The target is an RNA polymerase sigma factor.

Target sequence: MEQSSKSVCDQPVFTELFETHAEAVRNLIYYKCGDRDQAEDVMQEAFIKLWDHCKKVLFDKAKGFLCTVANNLFLNQVARKKVRLEYSKIPRSNKNVESPDFVMEEKEFMDKLQRAIGELPDGQREVFLLNRIDKKTYKEIAEMLEISVKAVEKRMHNALKKMRVLIKNI

Starting minibinder sequence: PTEAEKYAAEAYRLILEAAQLALKNVKQMDDLIDILVELAIQFPEALRNGNIQTVKDTIKVAKEKIKELKNQ

This is the structural model for those sequences.
């Protein structure tokens, strides 16, 4: 029973949890808000809270604790200010070596696509991106978001339905 | 142009190509949406982070997937 009795309060164990889960927790928040700095801050604060509660949190439940805490921290920040969802833009050179027609058509399409993804309802966007970018299974997403697998399936179905409409209308 | 600018131009071109194909091939829409999302979300993050290998791999995979879907 030694491995299931790992203490989150042991610094090597805590470091392992950080190395294992920090990226997933950051991405969970990033897909909600589109703000890399906010996602990093929420992720770091979630790990501080895990440490503060380390005597009560079992090793096998640490991921769930982190995701729950990160979601709650994010919701508190949203309640205090409006969140404008922007994803990273492709960096640009100050030199314009592309033709105006070529650059405007393709770049305009990229921008419209990024806006469309950002305009998905939050629950649909996070499920969609966790599955399609982070390659999380529906079961993993259900655990991360504390919803049923059926709810994940429904959110994914609705996200795809909206994406199909958005692609047709761009 | 820098190498990053060349890959960015290719990503823009592939996004438009995949979108046009999705409009022609409704049954392939979901597969093409996957390509579009990777180019719109993952590619810019990889480029911003300087992860040039992920940038190259993302472009290569998108080209291969589009080619495969055109042959169906």
């Amino acid at each position: 029973m030694e491995q299931s009795s790992k203490s989150v309060c042991d610094q090597p164990v805590f470091t392992e949890l950080f190395e294992t889960h920090a990226e997933a927790v950051r991405n969970l928040i990033y897909y909600k808000c589109g703000d890399r700095d906010q996602a990093e801050d929420v992720m770091q604060e979630a790990f501080i809270k895990l440490w503060d509660h380390c005597k009560k949190v079992l090793f096998d439940k640490a991921k769930g604790f982190l995701c729950t805490v990160a979601n709650n921290l994010f919701l508190n920040q949203v309640a205090r200010k409006k969140v404008r969802l922007e994803y990273s833009k492709i960096p640009r050179s100050n030199k314009n070596v592309e033709s105006p027609d070529f650059v405007m058509e393709e770049k305009e399409f990229m921008d419209k696509l990024q806006r469309a993804i950002g305009e998905l309802p939050d629950g649909q966007r996070e499920v969609f991106l966790l599955n399609r970018i982070d390659k999380k299974t529906y079961k993993e997403i259900a655990e991360m978001l504390e919803i049923s697998v059926k709810a994940v399936e429904k959110r994914m179905h609705n996200a795809l339905k909206k994406m199909r409409v958005l692609i047709k209308n761009i | 142009p820098t190498e990053a600018e060349k890959y960015a131009a290719e990503a823009y071109r592939l996004i438009l190509e995949a979108a046009q194909l999705a409009l022609k091939n409704v049954k392939q829409m979901d597969d093409l949406i996957d390509i579009l999302v990777e180019l719109a979300i993952q590619f810019p993050e990889a480029l911003r982070n300087g992860n040039i290998q992920t940038v190259k791999d993302t472009i290569k995979v998108a080209k291969e997937k589009i080619k495969e879907l055109k042959n169906q």

All structures and binding changes here reflect a computer model's assessment of each variant's interface, not measurements.

## Candidate 1: position 41

With p.Ile41Val, predicted binding is essentially unchanged. Ile41, on the binder's second helix, rests against target Tyr87, Ile117 and Ile133, while the shorter valine keeps only Ile133. Both side chains are hydrophobic and branch at the beta carbon, which may explain the tolerance. The starting sequence remains the working design.

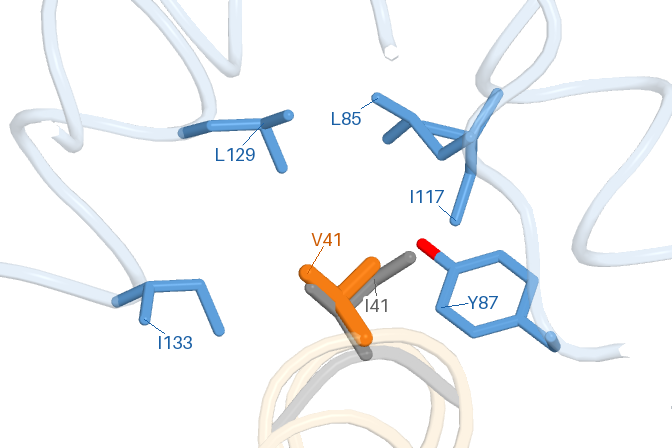
The p.Ile41Val site, with the old side chain gray, the new one orange, and target residues including Tyr87, Ile117 and Ile133 blue. Each close-up shows one of several predicted models, with close polar atoms joined by dashes; the description keeps to bonds found in a majority of the models.

## Candidate 2: position 12

The substitution p.Tyr12Trp, in the first helix, reduces predicted binding and is dropped. Tyrosine lies against target Ile90, Glu106 and Met110. Tryptophan keeps these partners and also reaches Arg92 and Lys107, so the contacts do not explain the decline. Touching more of the target need not mean fitting it better.

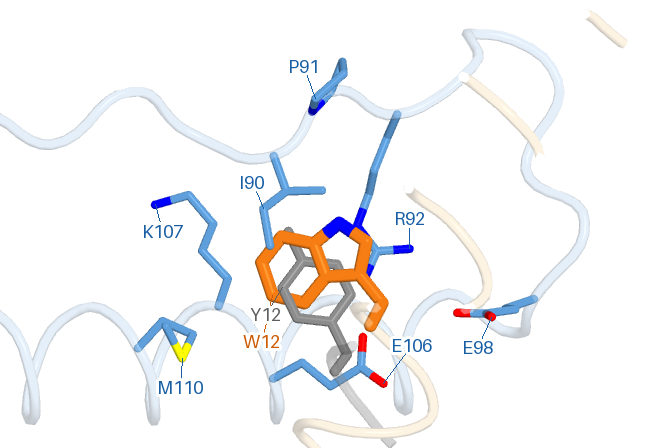
The p.Tyr12Trp site with target Ile90, Arg92, Glu106, Lys107 and Met110.

## Candidate 3: position 34

After p.Asp34Asn, predicted binding is greatly reduced. Asp34, in the second helix, forms a salt bridge with target Arg132. Asparagine has nearly the same shape and still hydrogen-bonds to that arginine, but it is neutral, which suggests that the charge matters. Elsewhere, binder Tyr12 and Phe43 lose target Ile90 and binder Ile33 loses target Phe128, although binder Glu38 gains target Ile133. The aspartate stays.

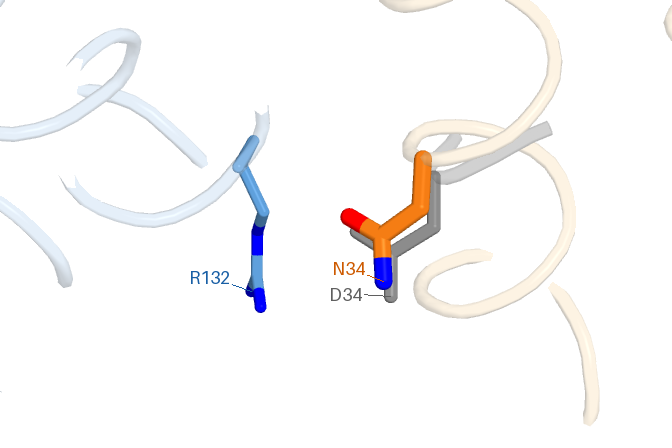
The p.Asp34Asn site beside target Arg132.

## Candidate 4: positions 16, 29, 30 and 39

Combining p.Leu16Lys + p.Met29Ile + p.Asp30Tyr + p.Leu39Met sharply reduces predicted binding. In the working design, Leu16 touches target Glu105 and Glu106, Met29 lies against target Arg164, Ile167 and Lys168, Asp30 pairs with target Arg164, and Leu39 grazes target Met110. The candidate cannot be placed reliably on the target, so its contacts are unknown. Losing the Asp30 salt bridge is a plausible cause, but any of the substitutions could contribute, and none is kept.

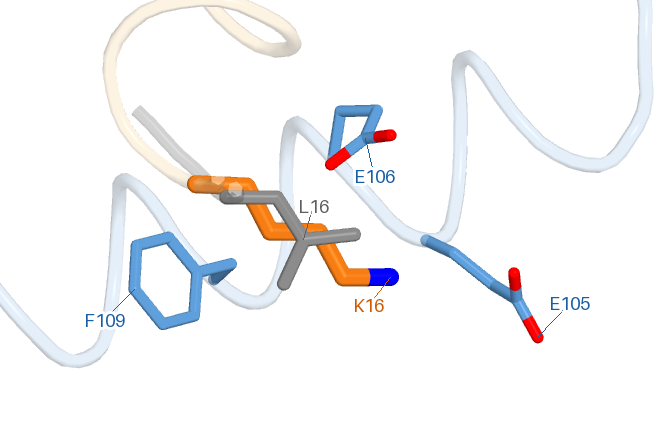
The p.Leu16Lys site with target Glu105, Glu106 and Phe109.

## Candidate 5: positions 13, 22, 40 and 45

For p.Arg13Ser + p.Ala22Arg + p.Ala40Pro + p.Glu45Asp, predicted binding is greatly reduced, and the set is discarded. Binder Arg13 and Ala22 only brush the target. Binder Ala40, however, sits against target Leu113 and makes a backbone hydrogen bond with Gln114, while binder Glu45 forms a salt bridge with target Arg36. Proline could distort the second helix and aspartate shortens the acid's reach, but no dependable complex emerges to test either idea.

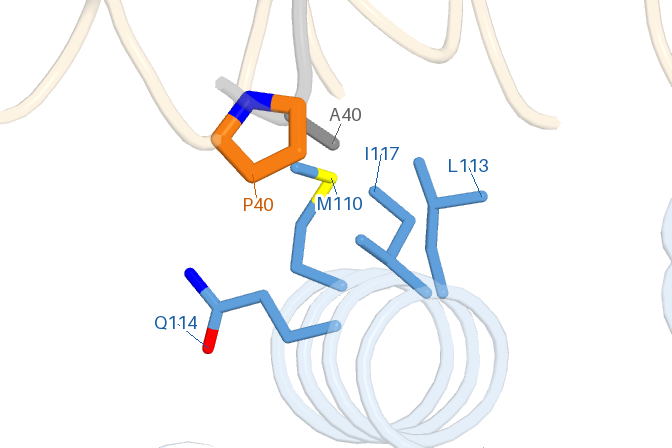
The p.Ala40Pro site with target Met110, Leu113, Gln114 and Ile117.

## Candidate 6: position 40

On its own, p.Ala40Ser reduces predicted binding. Serine preserves alanine's contact with target Leu113 and the backbone hydrogen bond with Gln114. The differences lie elsewhere: binder Tyr12 and Phe43 separate from target Ile90, binder Ile41 leaves target Tyr87, and binder Glu38 meets target Ile133. A polar hydroxyl may sit poorly beside the leucine and shift the surrounding fit. The working design keeps alanine.

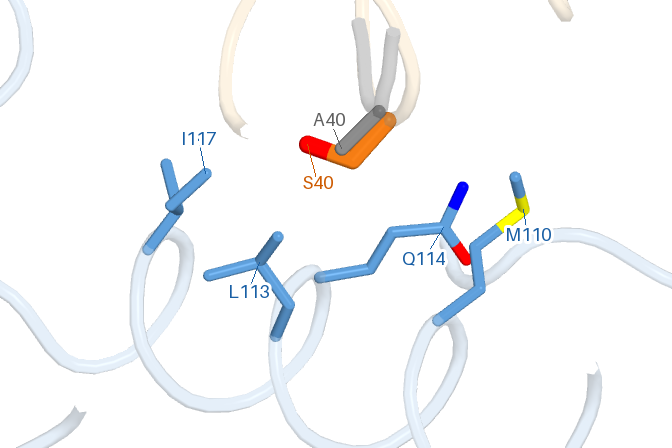
The p.Ala40Ser site with target Met110, Leu113, Gln114 and Ile117.

## Candidate 7: position 41

Introducing p.Ile41Leu strongly reduces predicted binding, so isoleucine is retained. The original packing against target Tyr87, Ile117 and Ile133 gives way to an uncertain arrangement. Leucine matches isoleucine in size but branches one carbon farther from the backbone. Since valine is tolerated, shape appears to matter here beyond simple hydrophobicity.

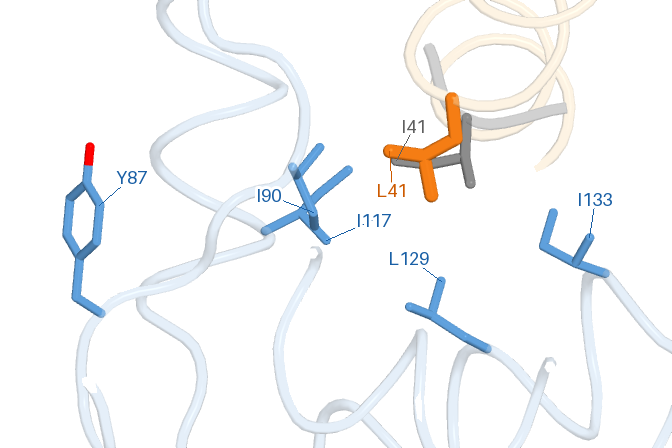
The p.Ile41Leu site with target Tyr87, Ile117, Leu129 and Ile133.

## Candidate 8: position 30

With p.Asp30Ala, predicted binding is greatly reduced. Alanine removes the second-helix carboxylate that pairs with target Arg164, and the binder no longer has a well-defined place on the target. That salt bridge may help to anchor the helix. Asp30 remains in the working design.

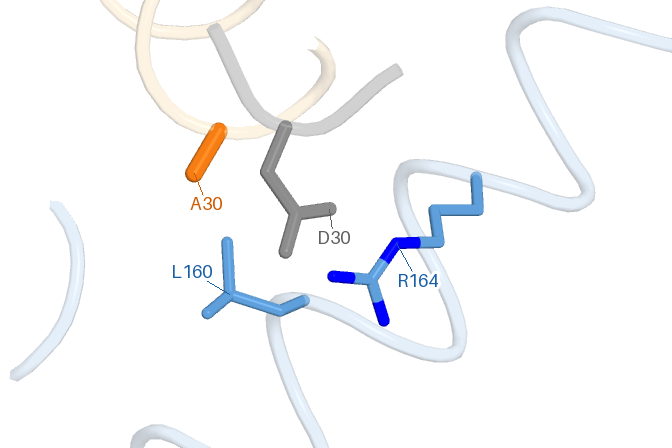
The p.Asp30Ala site beside target Leu160 and Arg164.

## Candidate 9: position 30

The substitution p.Asp30Glu also leaves predicted binding greatly reduced and is rejected. Glutamate retains the negative charge that aspartate offers target Arg164, but adds a methylene group. There is no trustworthy structure to show where it goes. Taken with the alanine result, this suggests that the site needs a charge held at aspartate's particular length.

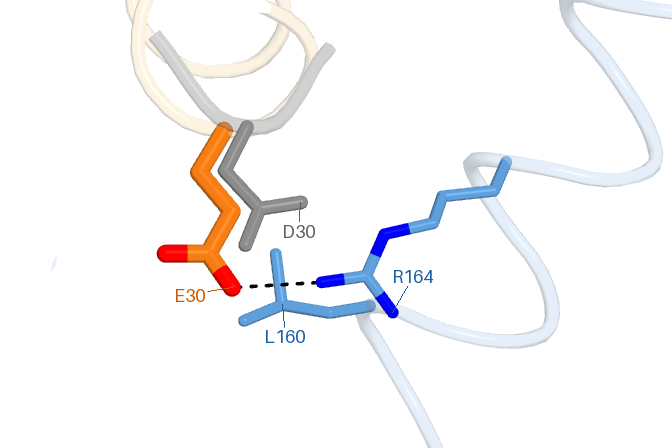
The p.Asp30Glu site beside target Leu160 and Arg164.

## Candidate 10: positions 12, 20, 30 and 42

Together, p.Tyr12Phe + p.Gln20Phe + p.Asp30Leu + p.Gln42Lys reduce predicted binding severely, and none is adopted. Binder Tyr12 loses its hydroxyl, Gln20 at the edge of target Glu105 becomes aromatic, and Gln42 beside target Ile133 becomes charged. The new contacts cannot be read with confidence. Removing binder Asp30 could be enough to explain the loss, given the single substitutions there, so the other changes cannot be judged individually.

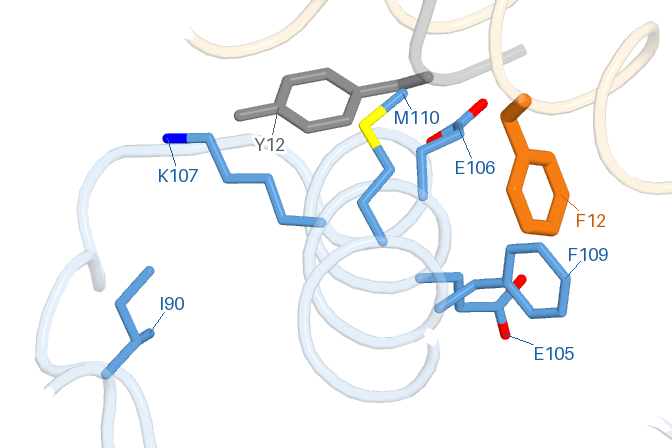
The p.Tyr12Phe site with target Ile90, Glu106, Phe109 and Met110.

## Candidate 11: position 41

When p.Ile41Tyr is introduced, predicted binding is greatly reduced. Isoleucine fits against target Tyr87, Ile117 and Ile133, whereas the tyrosine variant finds no convincing placement. A large ring with a polar tip probably suits this hydrophobic patch less well than a compact, beta-branched side chain. Isoleucine stays.

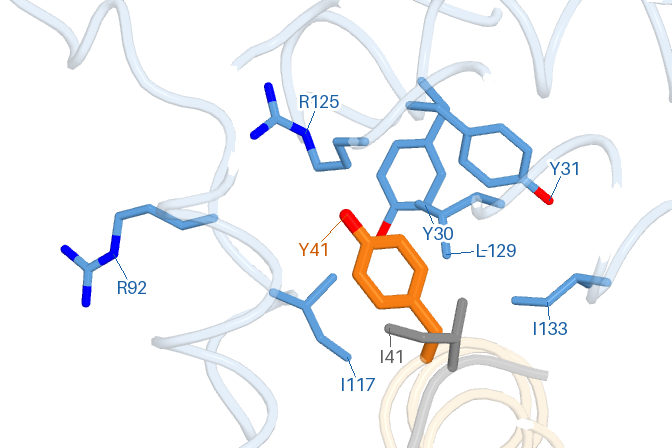
The p.Ile41Tyr site with target Tyr30, Tyr31, Ile117, Leu129 and Ile133.

## Candidate 12: position 40

Making p.Ala40Phe causes a large reduction in predicted binding, and the working design is left as it is. Alanine's methyl group lets the second helix lie close to target Leu113 and Gln114. A phenyl ring probably lacks room there, although the modelled complex is too uncertain to show a clash. Alongside serine, this points to a position that prefers something both small and nonpolar.

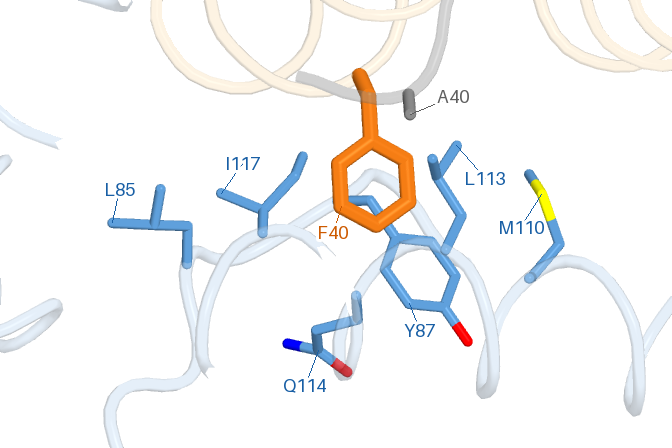
The p.Ala40Phe site with target Tyr87, Met110, Leu113, Gln114 and Ile117.

## Candidate 13: position 45

With p.Glu45Met, predicted binding is improved. Glu45, late in the second helix, hydrogen-bonds to target Tyr30 and Ser88, touches Tyr30 and forms a salt bridge with Arg36. Methionine gives up the polar bonds and lies against target Arg26, Tyr30 and Arg36. Its flexible, nonpolar chain may better suit the aromatic ring and the hydrocarbon stems of the arginines.

Farther away, binder Ile15, Ile41 and Pro44 gain contact with target Leu113, Tyr31 and Lys89, respectively, while binder Glu38 loses its salt bridge to target Lys135. Some salt bridges thus appear dispensable. This candidate becomes the working design.

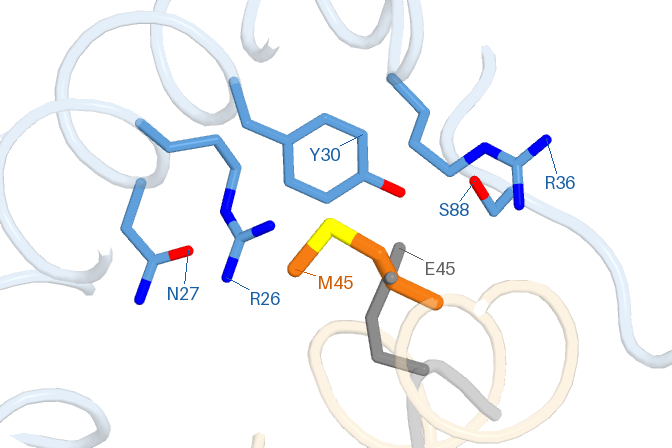
The p.Glu45Met site with target Arg26, Tyr30, Arg36 and Ser88.

## Candidate 14: positions 5, 19, 23 and 41

Adding p.Glu5Tyr + p.Ala19Ser + p.Leu23Phe + p.Ile41His greatly reduces predicted binding. In the working design, Glu5 hydrogen-bonds to target Ser93, Ala19 meets target Phe109, Leu23 meets target Lys168, and Ile41 nestles among target Tyr31, Tyr87, Ile117 and Ile133. How the candidate sits is unresolved. A poor fit for histidine would agree with the leucine and tyrosine results at position 41, but its effect is not isolated. The whole set is dropped.

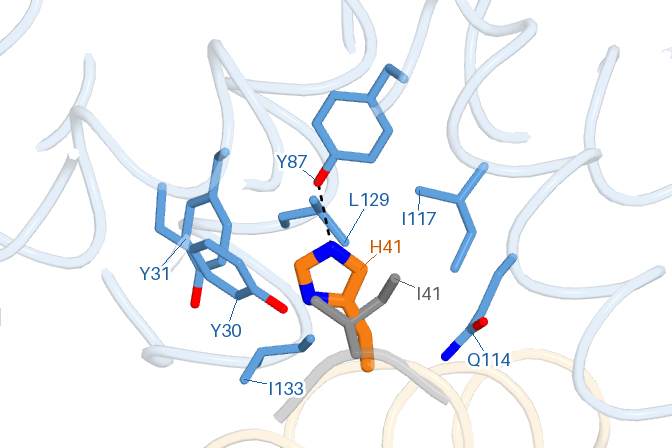
The p.Ile41His site with target Tyr31, Tyr87, Ile117 and Ile133.

## Candidate 15: position 45

After p.Met45Lys, predicted binding is sharply reduced. Lysine hydrogen-bonds to target Asn27 but loses methionine's packing against Arg26, Tyr30 and Arg36, plausibly because the arginines repel its positive charge. Binder Arg48 also comes near the like-charged target Arg36, and binder Glu5 and Ile41 lose target Ser93 and Tyr87, respectively. The salt bridge from binder Glu38 to target Lys135 returns without making up the difference. Met45 is kept.

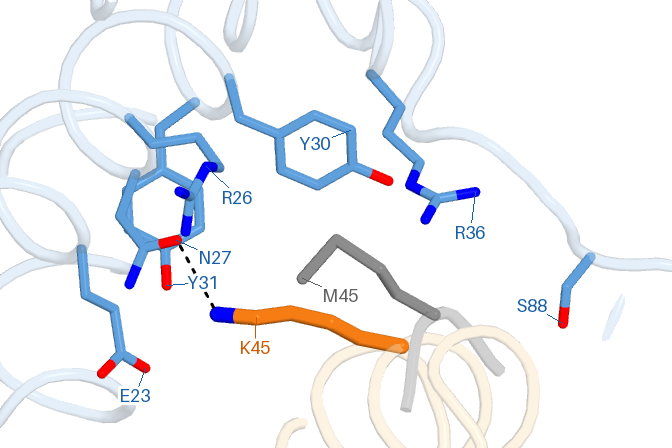
The p.Met45Lys site with target Arg26, Asn27, Tyr30 and Arg36.

## Candidate 16: positions 8, 15, 16 and 54

The combination p.Ala8Ile + p.Ile15Ala + p.Leu16Tyr + p.Thr54Glu improves predicted binding. In the first helix, shrinking Ile15 to alanine retains target Phe109 but releases Met110 and Leu113. Next door, Tyr16 keeps leucine's contact with target Glu106 and adds Phe109. Neither Ile8 nor the third-helix Glu54 touches the target consistently.

Binder Ala9 and Tyr12 now reach target Phe102, and binder Arg13 settles against target Glu106, while binder Glu5 and Pro44 lose target Ser93 and Lys89, respectively. Redistributing bulk may let the first helix seat better, though no single substitution can be credited. All four enter the working design, joining Met45.

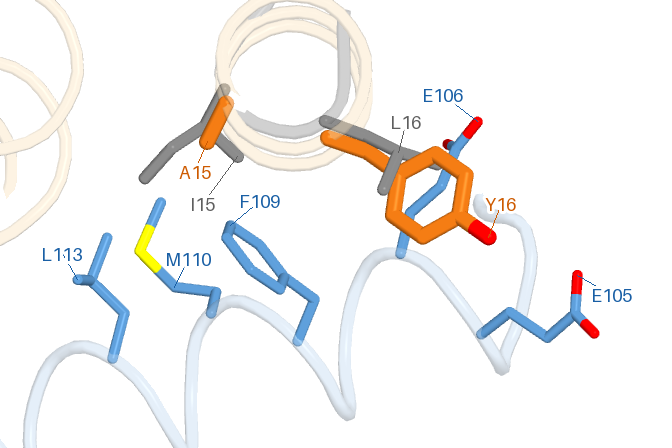
The p.Ile15Ala + p.Leu16Tyr sites with target Glu106, Phe109, Met110 and Leu113.

## Candidate 17: positions 19, 38, 41 and 49

For p.Ala19Gly + p.Glu38Asn + p.Ile41Val + p.Asn49Arg, predicted binding is reduced, and nothing is carried forward. Gly19 all but loses alanine's contact with target Phe109, while position 38 stays peripheral. Val41 keeps isoleucine's packing partners but lacks the backbone hydrogen bond that the working design now makes with target Tyr30. Arg49 gives up asparagine's hydrogen bond to target Arg36 and puts a positive charge near target Arg26, and binder Glu54 approaches target Glu23. Lost contacts and like-charge repulsion may both contribute.

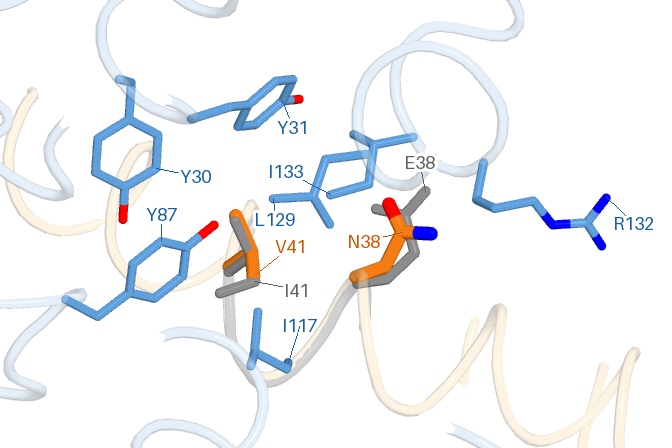
The p.Glu38Asn + p.Ile41Val sites with target Tyr30, Tyr31, Ile117, Arg132 and Ile133.

## Candidate 18: positions 8, 16, 23 and 41

With p.Ile8Gln + p.Tyr16Phe + p.Leu23Lys + p.Ile41Val, predicted binding is about the same, so the working design stands. Gln8 skims target Pro91. Phe16 retains target Glu106 and Phe109 and adds Glu105, hinting that the tyrosine hydroxyl is dispensable. Lys23 trades packing against target Lys168 for a hydrogen bond to the backbone of Ile170. Val41 preserves isoleucine's contacts, including the bond with target Tyr30, and adds Tyr87. Small gains and losses could be cancelling out.

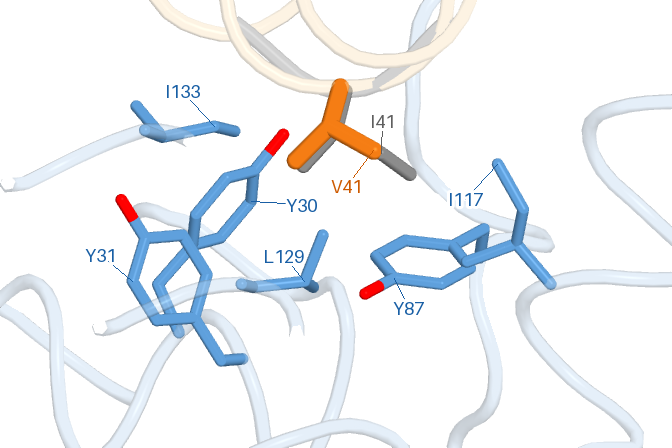
The p.Ile41Val site with target Tyr30, Tyr31, Tyr87, Ile117, Leu129 and Ile133.

## What this target wants from a binder

The best design is candidate 16, which carries p.Ala8Ile + p.Ile15Ala + p.Leu16Tyr + p.Glu45Met + p.Thr54Glu relative to the start. Its predicted binding is greatly improved overall, and its interface is modelled with confidence.

Final sequence: PTEAEKYIAEAYRLAYEAAQLALKNVKQMDDLIDILVELAIQFPMALRNGNIQEVKDTIKVAKEKIKELKNQ

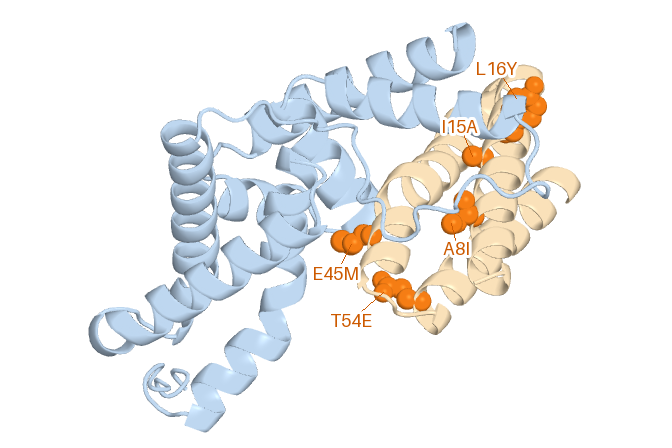
The whole final complex, with the target pale blue, the binder pale orange, and side chains that differ from the start as orange spheres.

The predictions favor a hydrophobic stripe along the binder's second helix. Met29, Ile33, Leu36 and Val37 cover a target surface that includes Leu113, Phe128, Ile133 and Ile167, although none is tested alone. Farther along, the preference is for a small alanine at 40, a beta-branched isoleucine or valine at 41, and methionine at 45, against target Tyr30 and its neighbouring arginines. Beside this stripe, binder Asp30 and Asp34 pair with target Arg164 and Arg132, respectively.

On the first helix, the favored arrangement places Tyr12 against target Phe102, Glu106, Lys107 and Met110, with an aromatic ring at 16 and alanines at 15 and 19 around target Phe109. The evidence for those last three positions comes only from combined substitutions.

The predictions argue against tryptophan at 12, polar or bulky residues at 40, leucine or large rings at 41, and added positive charge near target Arg26 and Arg36. They also favor leaving both aspartates alone, since even glutamate at 30 or asparagine at 34 greatly reduces predicted binding.